# Tuning a minibinder against an Algoriphagus DUF6933 protein

The target is a DUF6933 domain-containing protein from Algoriphagus, possibly just one domain of it: MTLSLYSSKKLLPHLGKKFVSENPEVDPNSVHPIYCWYADVYFLNRAKYLIICNEVSRFSLCLGPYKVDPKANFMNHFKKVLEEKLKEILPDYMDYFKSINGYGRLTQTHRGAMANLSRLKIDLDYSKSYYLAFENRQLDLPLDFEDQAETFTTRNGEKGYFRPAENFVRRWNDFKSEQMG

The starting design is a 65-residue minibinder: MEELMEALRAVIKRGRKEDIEKLIEAVRKSDVLTGFEKAYVVADAQNPPDKKYLKEKLEILEELQ

Here is the predicted structure of the unmutated complex.
């Protein structure tokens, strides 16, 4: 499997030429959606944070702070952070990573994933206001983003209520069942 | 959880300033809401025409009982 990332137009210049040259373009039909991730940038207190959303589960990560652009080997850094986060929620997380044999770049956007990232940026703006006004502190990223995995989602026309982490686990188990065929 | 659910009902039903202040305090003390949920509950409570998120959150909490 190719661990694949789409970068928003706003984020792409900050990942730079090395991101493009290090990560070949992938055919979206050659990679399962559970390995497809969509990224955008959020600015807070003169620093950059990357918000990266899984295509099928809404499970999302926050990386940063970046006061300068990310260094070479960004996909290795992303994979490392993803491994630490999946270890917390997925008993067989090592199977996800041992199947990865390369990195790729998605060049076609995904409407649902990008809409979720836009919603998350609005939620971060609300969180900034809430913590300042009622908790007498500033929003502290990436720490304050960690609750996203456990926040029920009923928005954007989705059926029922689910937590992104539970949805990732469910979608992973569906994928594994398909592989056993 | 009972205090939070009662405060949600009060804001949904009546929504006076004192109801909103009580909800905000219940939200701050809650150990069942995530930070994202806390922020959105407070934002929605302070926006009088749109209490959709409060109603959804109350429904979820009632189902968890």
């Amino acid at each position: 499997m190719t661990l694949s990332l789409y970068s928003s137009k706003k984020l792409l210049p900050h990942l730079g030429k090395k991101f493009v040259s290090e990560n070949p373009e992938v055919d979206p039909n050659s990679v399962h959606p559970i390995y497809c991730w969509y990224a955008d940038v959020y600015f807070l207190n003169r620093a950059k944070y990357l918000i990266i959303c899984n295509e099928v589960s809404r499970f999302s990560l926050c990386l940063g702070p970046y006061k300068v652009d990310p260094k070479a080997n960004f996909m290795n850094h992303f994979k490392k952070v993803l491994e630490e986060k999946l270890k917390e929620i997925l008993p067989d997380y090592m199977d996800y990573f041992k199947s990865i044999n390369g990195y790729g770049r998605l060049t076609q956007t995904h409407r649902g994933a990008m809409a979720n990232l836009s919603r998350l940026k609005i939620d971060l703006d609300y969180s900034k206001s809430y913590y300042l006004a009622f908790e007498n502190r500033q929003l502290d990223l990436p720490l304050d983003f960690e609750d996203q995995a456990e926040t029920f989602t009923t928005r954007n026309g989705e059926k029922g209520y689910f937590r992104p982490a539970e949805n990732f686990v469910r979608r992973w188990n569906d994928f594994k069942s398909e592989q056993m065929g | 959880m009972e205090e939070l659910m009662e405060a949600l009902r009060a804001v949904i039903k009546r929504g006076r300033k004192e109801d909103i202040e009580k909800l905000i305090e219940a939200v701050r003390k809650s150990d069942v809401l995530t930070g994202f949920e806390k922020a959105y509950v407070v934002a929605d409570a302070q926006n009088p025409p749109d209490k959709k998120y409060l109603k959804e959150k109350l429904e979820i909490l009632e189902e968890l009982q």

## The site

The target offers a helical surface bearing Arg119, Asp123, Leu124, Tyr126, Tyr130 and Phe134, beside a stretch running from Asp144 to Phe152. The binder lays helix 3 across it, flanked by helices 2 and 4. Residues numbered above 100 always belong to the target, and the rest to the binder.

All structures and binding effects here are inferred by computation, not observed. Each variant is compared with the baseline, the best design so far.

## Helix 3 and its neighbours

The swap p.Phe36Arg is predicted to impair binding severely. The binder's Phe36 rests against the target's Asp123, Leu124, Phe145, Asp147 and Gln148, while the arginine variant cannot be placed with confidence. Despite the nearby acids, this partly greasy spot probably suits a charge poorly.

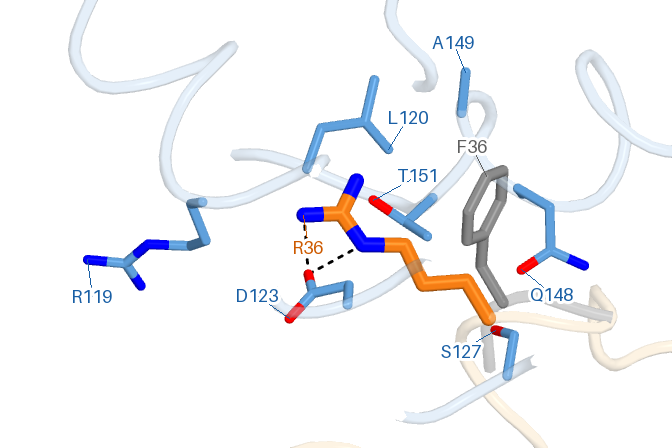
The p.Phe36Arg swap near Leu120, Asp123 and Gln148, with the old side chain gray, the new one orange and target residues blue. Dashes in these pictures mark polar contacts in a single prediction; the discussion ignores those that don't recur across predictions.

With p.Tyr40Asp, predicted affinity decreases sharply. Tyr40 lies against the target's Arg119 and Tyr126. Aspartate forms a salt bridge with Arg119 but leaves Tyr126, and the binder's Thr34 and Gly35 lose their hydrogen bonds to Thr151 and Asp147. The new ion pair apparently cannot repay the lost packing.

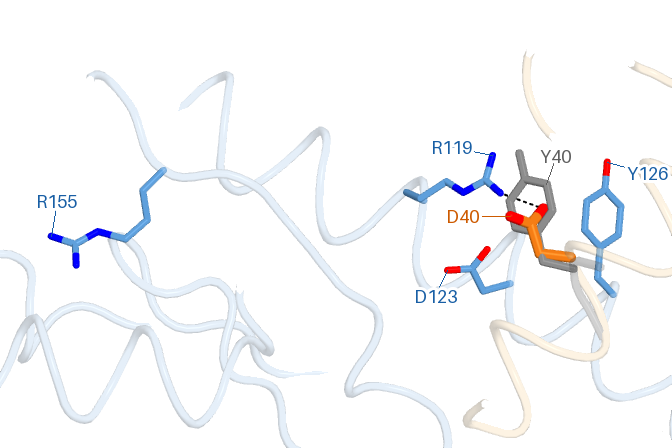
The p.Tyr40Asp swap beside Arg119, Asp123 and Tyr126.

Predicted affinity is also far lower for p.Arg28Gln + p.Glu37Arg + p.Glu56Leu + p.Glu63Asp. In the baseline, Arg28 hydrogen-bonds to the target's Phe134 backbone, Glu37 touches Thr151, Glu56 bonds to Thr154, and Glu63 grazes Tyr161. No reliable pose emerges, and no single swap can be blamed.

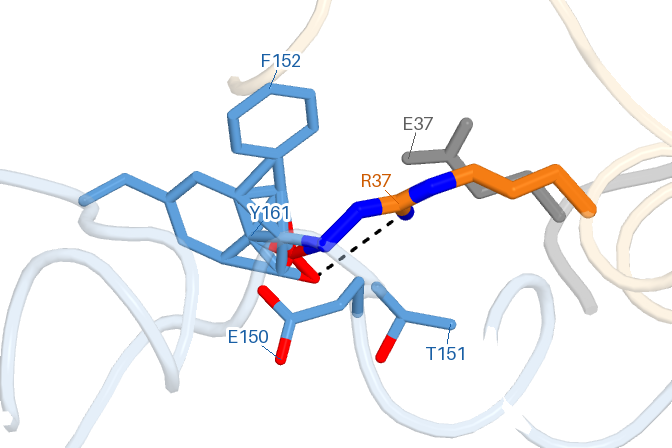
The p.Glu37Arg swap near Glu150, Thr151 and Phe152.

The pair p.Tyr40Arg + p.Lys57Arg is predicted to improve binding and becomes the baseline. Arg40 keeps contact with the target's Tyr126, perhaps because its long side chain can lie along the ring, although it brings positive charge close to Arg119. Position 57 only brushes Phe152 either way. The contacts do not clearly explain the gain or assign it to one swap.

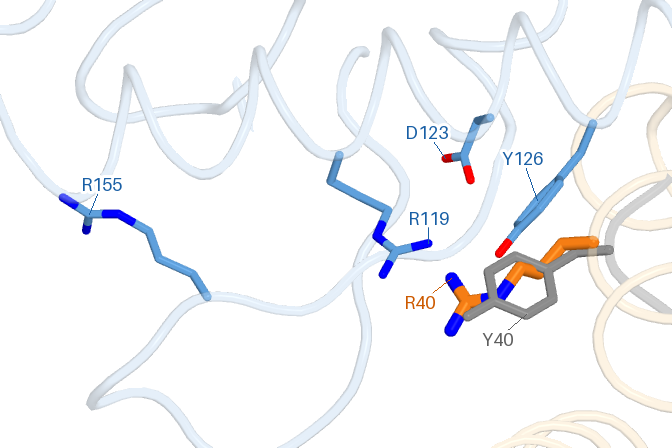
The p.Tyr40Arg swap among Arg119, Asp123 and Tyr126.

For p.Gly35Met + p.Ala39Gly, predicted affinity decreases. Met35 keeps the backbone hydrogen bond to the target's Asp147, adds another to Ser127, and reaches Tyr131, Leu139 and Asp144. Gly39, however, largely gives up alanine's contact with Tyr126, Ser127 and Tyr130. With packing both gained and lost, the cause remains open.

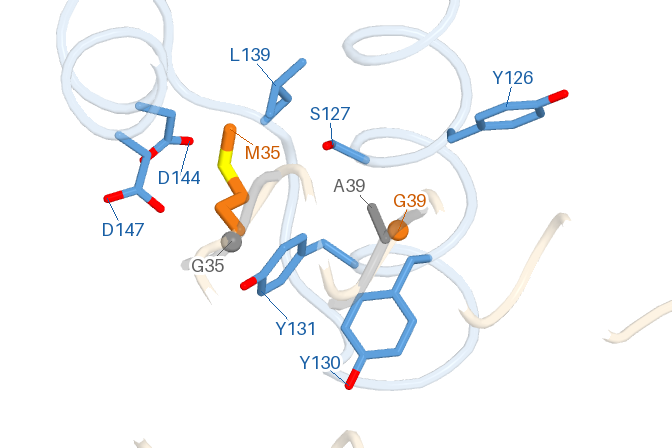
The p.Gly35Met + p.Ala39Gly swaps near Tyr126, Ser127, Tyr130, Tyr131 and Leu139.

Predicted affinity increases with p.Met5Ile + p.Phe36Leu + p.Ala39Gly + p.Asp44Gln, and all four swaps join the baseline. Leu36 stays hydrophobic but covers less than phenylalanine, retaining the target's Asp123 and Gln148. Gly39 again loosens its contacts, position 44 only skims Tyr126, and position 5 has no lasting partner. This thinner interface does not explain the gain, but it shows that Gly39 can be tolerated.

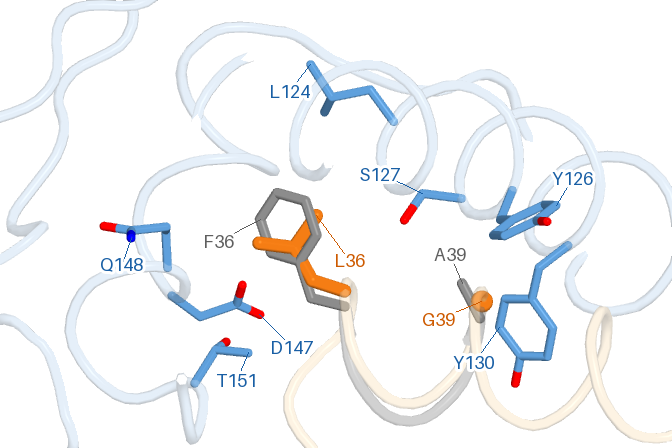
The p.Phe36Leu + p.Ala39Gly swaps near Leu124, Tyr126, Tyr130 and Gln148.

## Around Tyr130, Phe134 and Phe152

The swap p.Ile24Leu is predicted to impair binding greatly. Both isomers sit against the target's Phe134, so the contacts offer no explanation. Isoleucine branches closer to the backbone, and that shape may matter here.

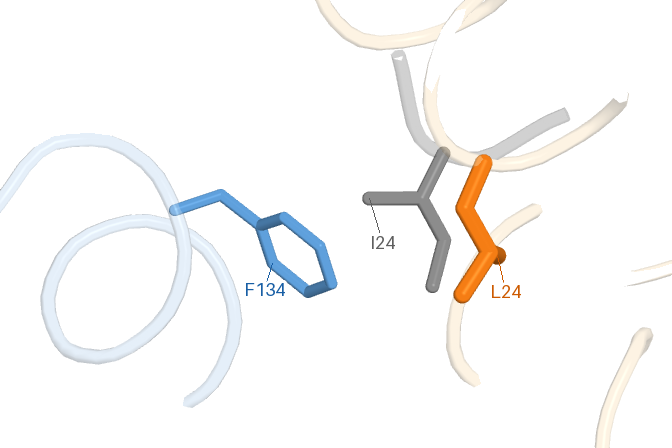
The p.Ile24Leu swap next to Phe134.

Predicted affinity is much lower with p.Lys38Leu. The binder's Lys38 lies along the target's Tyr130, with the acidic Glu135 nearby. The leucine variant has no dependable pose, which suggests that this position needs lysine's reach or charge as well as its hydrocarbon.

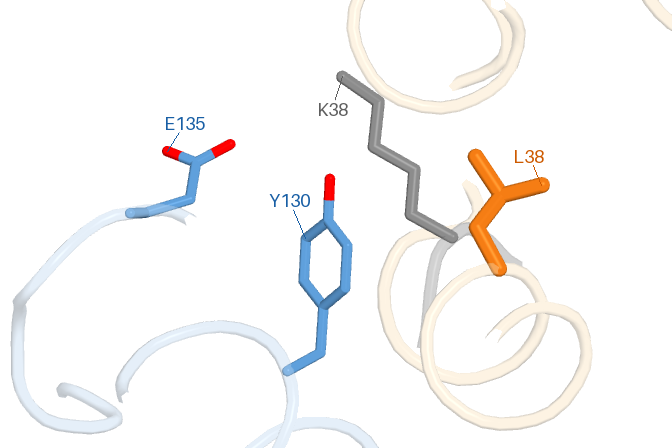
The p.Lys38Leu swap beside Tyr130 and Glu135.

With p.Ile60Lys, predicted affinity decreases steeply. Ile60 nestles against the target's Phe152 and Tyr161. Lysine keeps Tyr161 and gains a salt bridge to Glu150, but lets go of Phe152. Covering that ring appears to be worth more than pairing the charges.

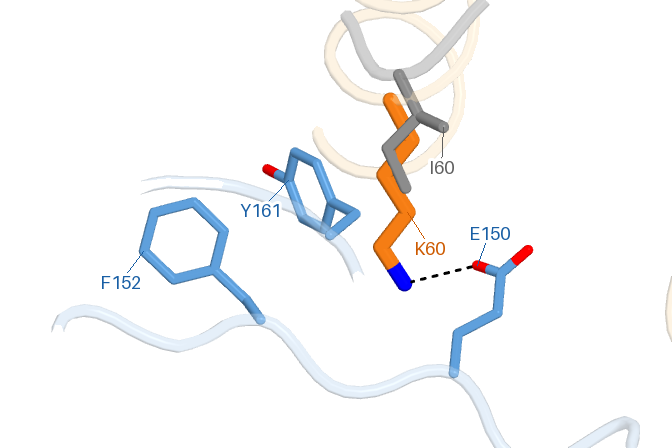
The p.Ile60Lys swap among Glu150, Phe152 and Tyr161.

The combination p.Ile24Leu + p.Val42Ile is predicted to impair binding badly. Ile42 meets the target's Tyr130 and Phe134 just as valine does, but Leu24 drifts off Phe134, and the binder's Glu37 loses the hydrogen bond it makes to the Phe152 backbone in the baseline. Since Leu24 already fares poorly alone, this says little about Ile42.

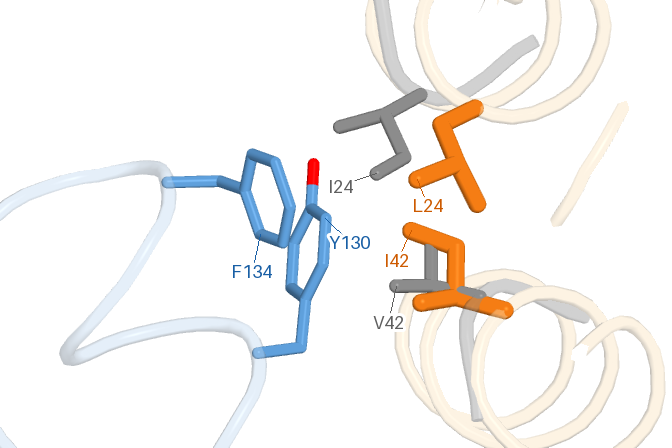
The p.Ile24Leu + p.Val42Ile swaps beside Tyr130 and Phe134.

## The binder's loop and helix 3

For p.Glu37Val, predicted affinity is far lower. Glu37 both touches the target's Thr151 and bonds to the Phe152 backbone. Valine is short, has no side-chain hydrogen-bond acceptor and merely grazes Glu150, so the likely cost is a lost polar anchor.

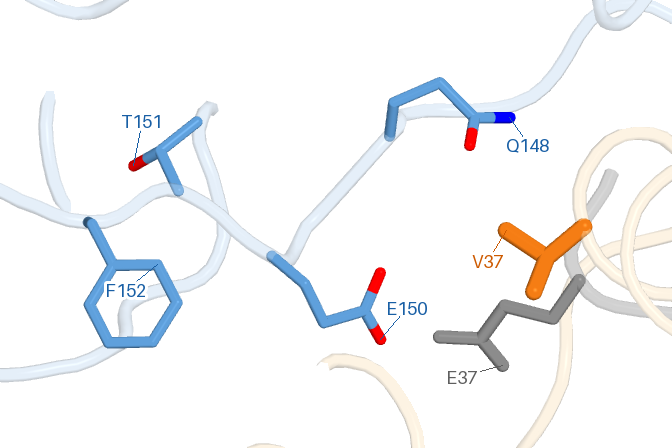
The p.Glu37Val swap near Glu150, Thr151 and Phe152.

Predicted affinity decreases with p.Val27Leu + p.Thr34Gln + p.Gly35Glu + p.Glu37Val. Gln34 trades threonine's hydrogen bond to the target's Thr151 for bonds to Arg163 and the Phe152 backbone. Glu35 loses the backbone bond to Asp147, Val37 moves to Gln148, and Leu27 stays peripheral. The loss is milder than with Val37 alone, so the other swaps may partly compensate.

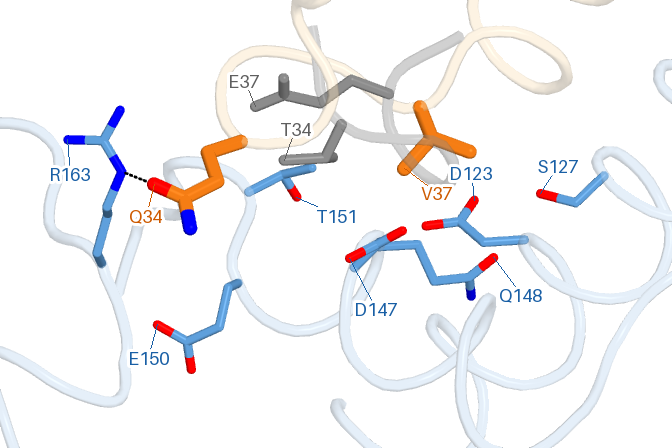
The p.Thr34Gln + p.Glu37Val swaps near Asp147, Gln148, Thr151 and Arg163.

The variant p.Val27Ala + p.Thr34Ile + p.Ala43Leu + p.Glu56Tyr is predicted to impair binding heavily, and its placement is uncertain. Isoleucine lacks the hydroxyl of Thr34, which bonds to the target's Thr151, and leucine adds bulk where Ala43 meets Tyr126. Val27 and Glu56 have only glancing contacts to lose. The individual effects cannot be separated.

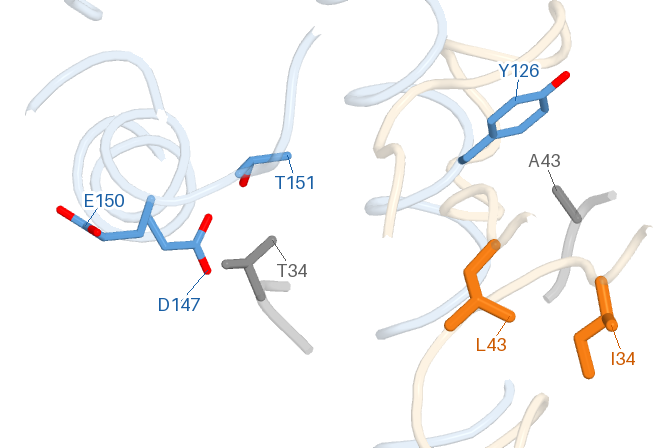
The p.Thr34Ile + p.Ala43Leu swaps near Tyr126, Asp147 and Thr151, with the variant laid onto the baseline's pose.

With p.Leu36Lys + p.Arg40Lys, predicted affinity is much lower. In the baseline, Arg40 forms a salt bridge with the target's Asp123. Now both lysines do, but Lys36 also approaches the positive Arg119, and the binder's Thr34 loses Thr151. Together with the earlier Arg36 result, this hints that positive charge is unwelcome at 36, though Lys40 may contribute.

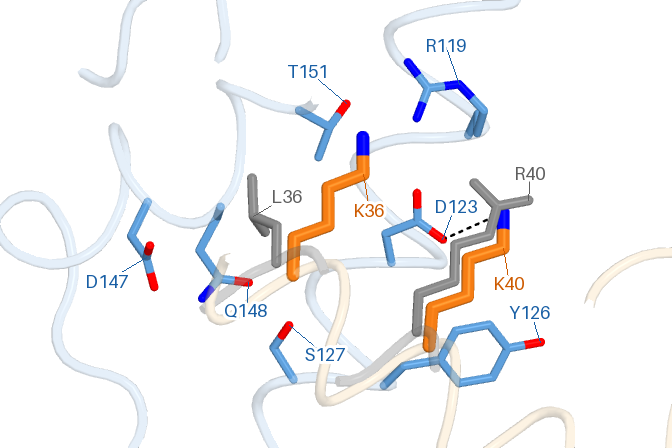
The p.Leu36Lys + p.Arg40Lys swaps around Arg119, Asp123, Tyr126 and Gln148.

The swap p.Ala43Met leaves predicted affinity essentially unchanged and is not kept. Alanine touches only the target's Tyr126, whereas methionine extends to Ser129, Tyr130 and Phe134. Meanwhile the binder's Leu36 slips off Asp123. There is room here, but filling it brings no evident benefit.

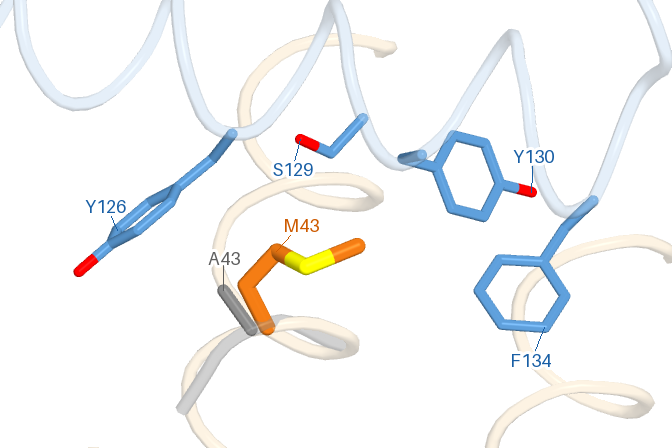
The p.Ala43Met swap among Tyr126, Ser129, Tyr130 and Phe134.

On its own, p.Gly35Met is predicted to improve binding and is kept. Glycine offers just a backbone bond to the target's Asp147. Methionine preserves it, adds one to Ser127, and settles among Leu124, Tyr131, Leu139, Asp144 and Phe145. Filling this largely hydrophobic pocket plausibly outweighs the loss of Arg40's salt bridge to Asp123.

Met35 and Gly39 fared worse together earlier, when the binder still had Met5, Phe36 and Asp44. Their value therefore seems to depend on context, perhaps because the smaller Leu36 leaves methionine more room.

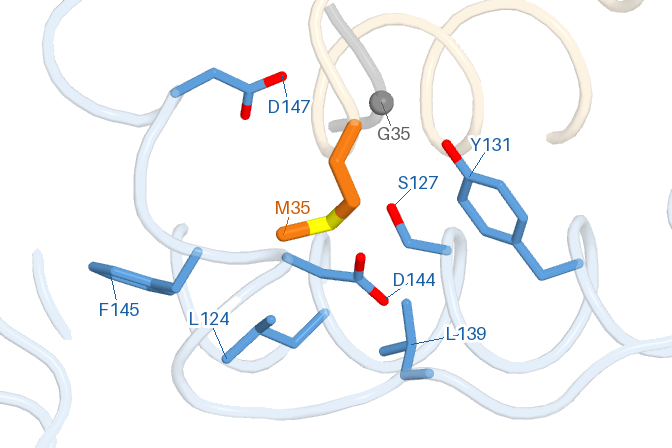
The p.Gly35Met swap among Leu124, Ser127, Tyr131, Leu139 and Phe145.

## The whole interface

That variant is the best design overall: MEELIEALRAVIKRGRKEDIEKLIEAVRKSDVLTMLEKGRVVAQAQNPPDKKYLKERLEILEELQ

It carries p.Met5Ile + p.Gly35Met + p.Phe36Leu + p.Ala39Gly + p.Tyr40Arg + p.Asp44Gln + p.Lys57Arg. Its predicted affinity is far higher than that of the starting design, and its interface is modelled with confidence.

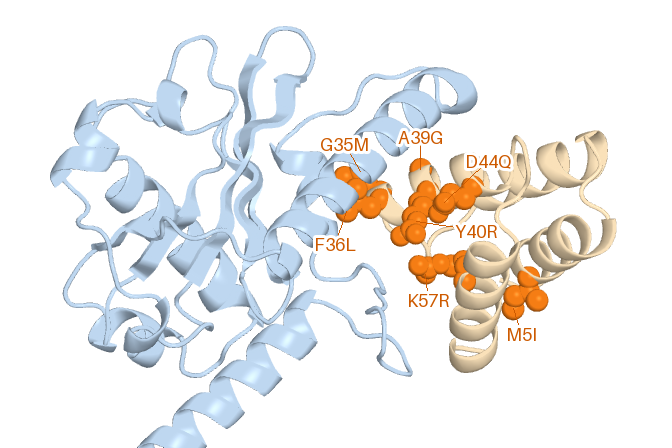
The final complex, with the target pale blue, the binder pale orange and side chains that differ from the start as orange spheres.

## What the target wants

The predictions favor a hydrophobic centre, with binder Met35 in the target's Leu124, Tyr131 and Leu139 pocket and Leu36 beside it. On the flanks, they favor Ile24 against Phe134 and Ile60 against Phe152 and Tyr161. Val42 contacts Tyr130 and Phe134, though it is never varied alone.

Around that centre, they favor keeping polar side chains that also pack: Glu37 bonding to the target's Phe152 backbone, Lys38 along Tyr130 and paired with Glu135, and, less certainly, Thr34 on Thr151. Position 40 appears to suit a large side chain that reaches Tyr126, such as arginine. Position 43 accepts alanine or methionine.

They argue against positive charge at binder positions 36 and 60, aspartate at 40, valine at 37, and leucine at 24 or 38. A new salt bridge is no reason to give up packing here, and a swap that disappoints in one background can be worth retesting in another.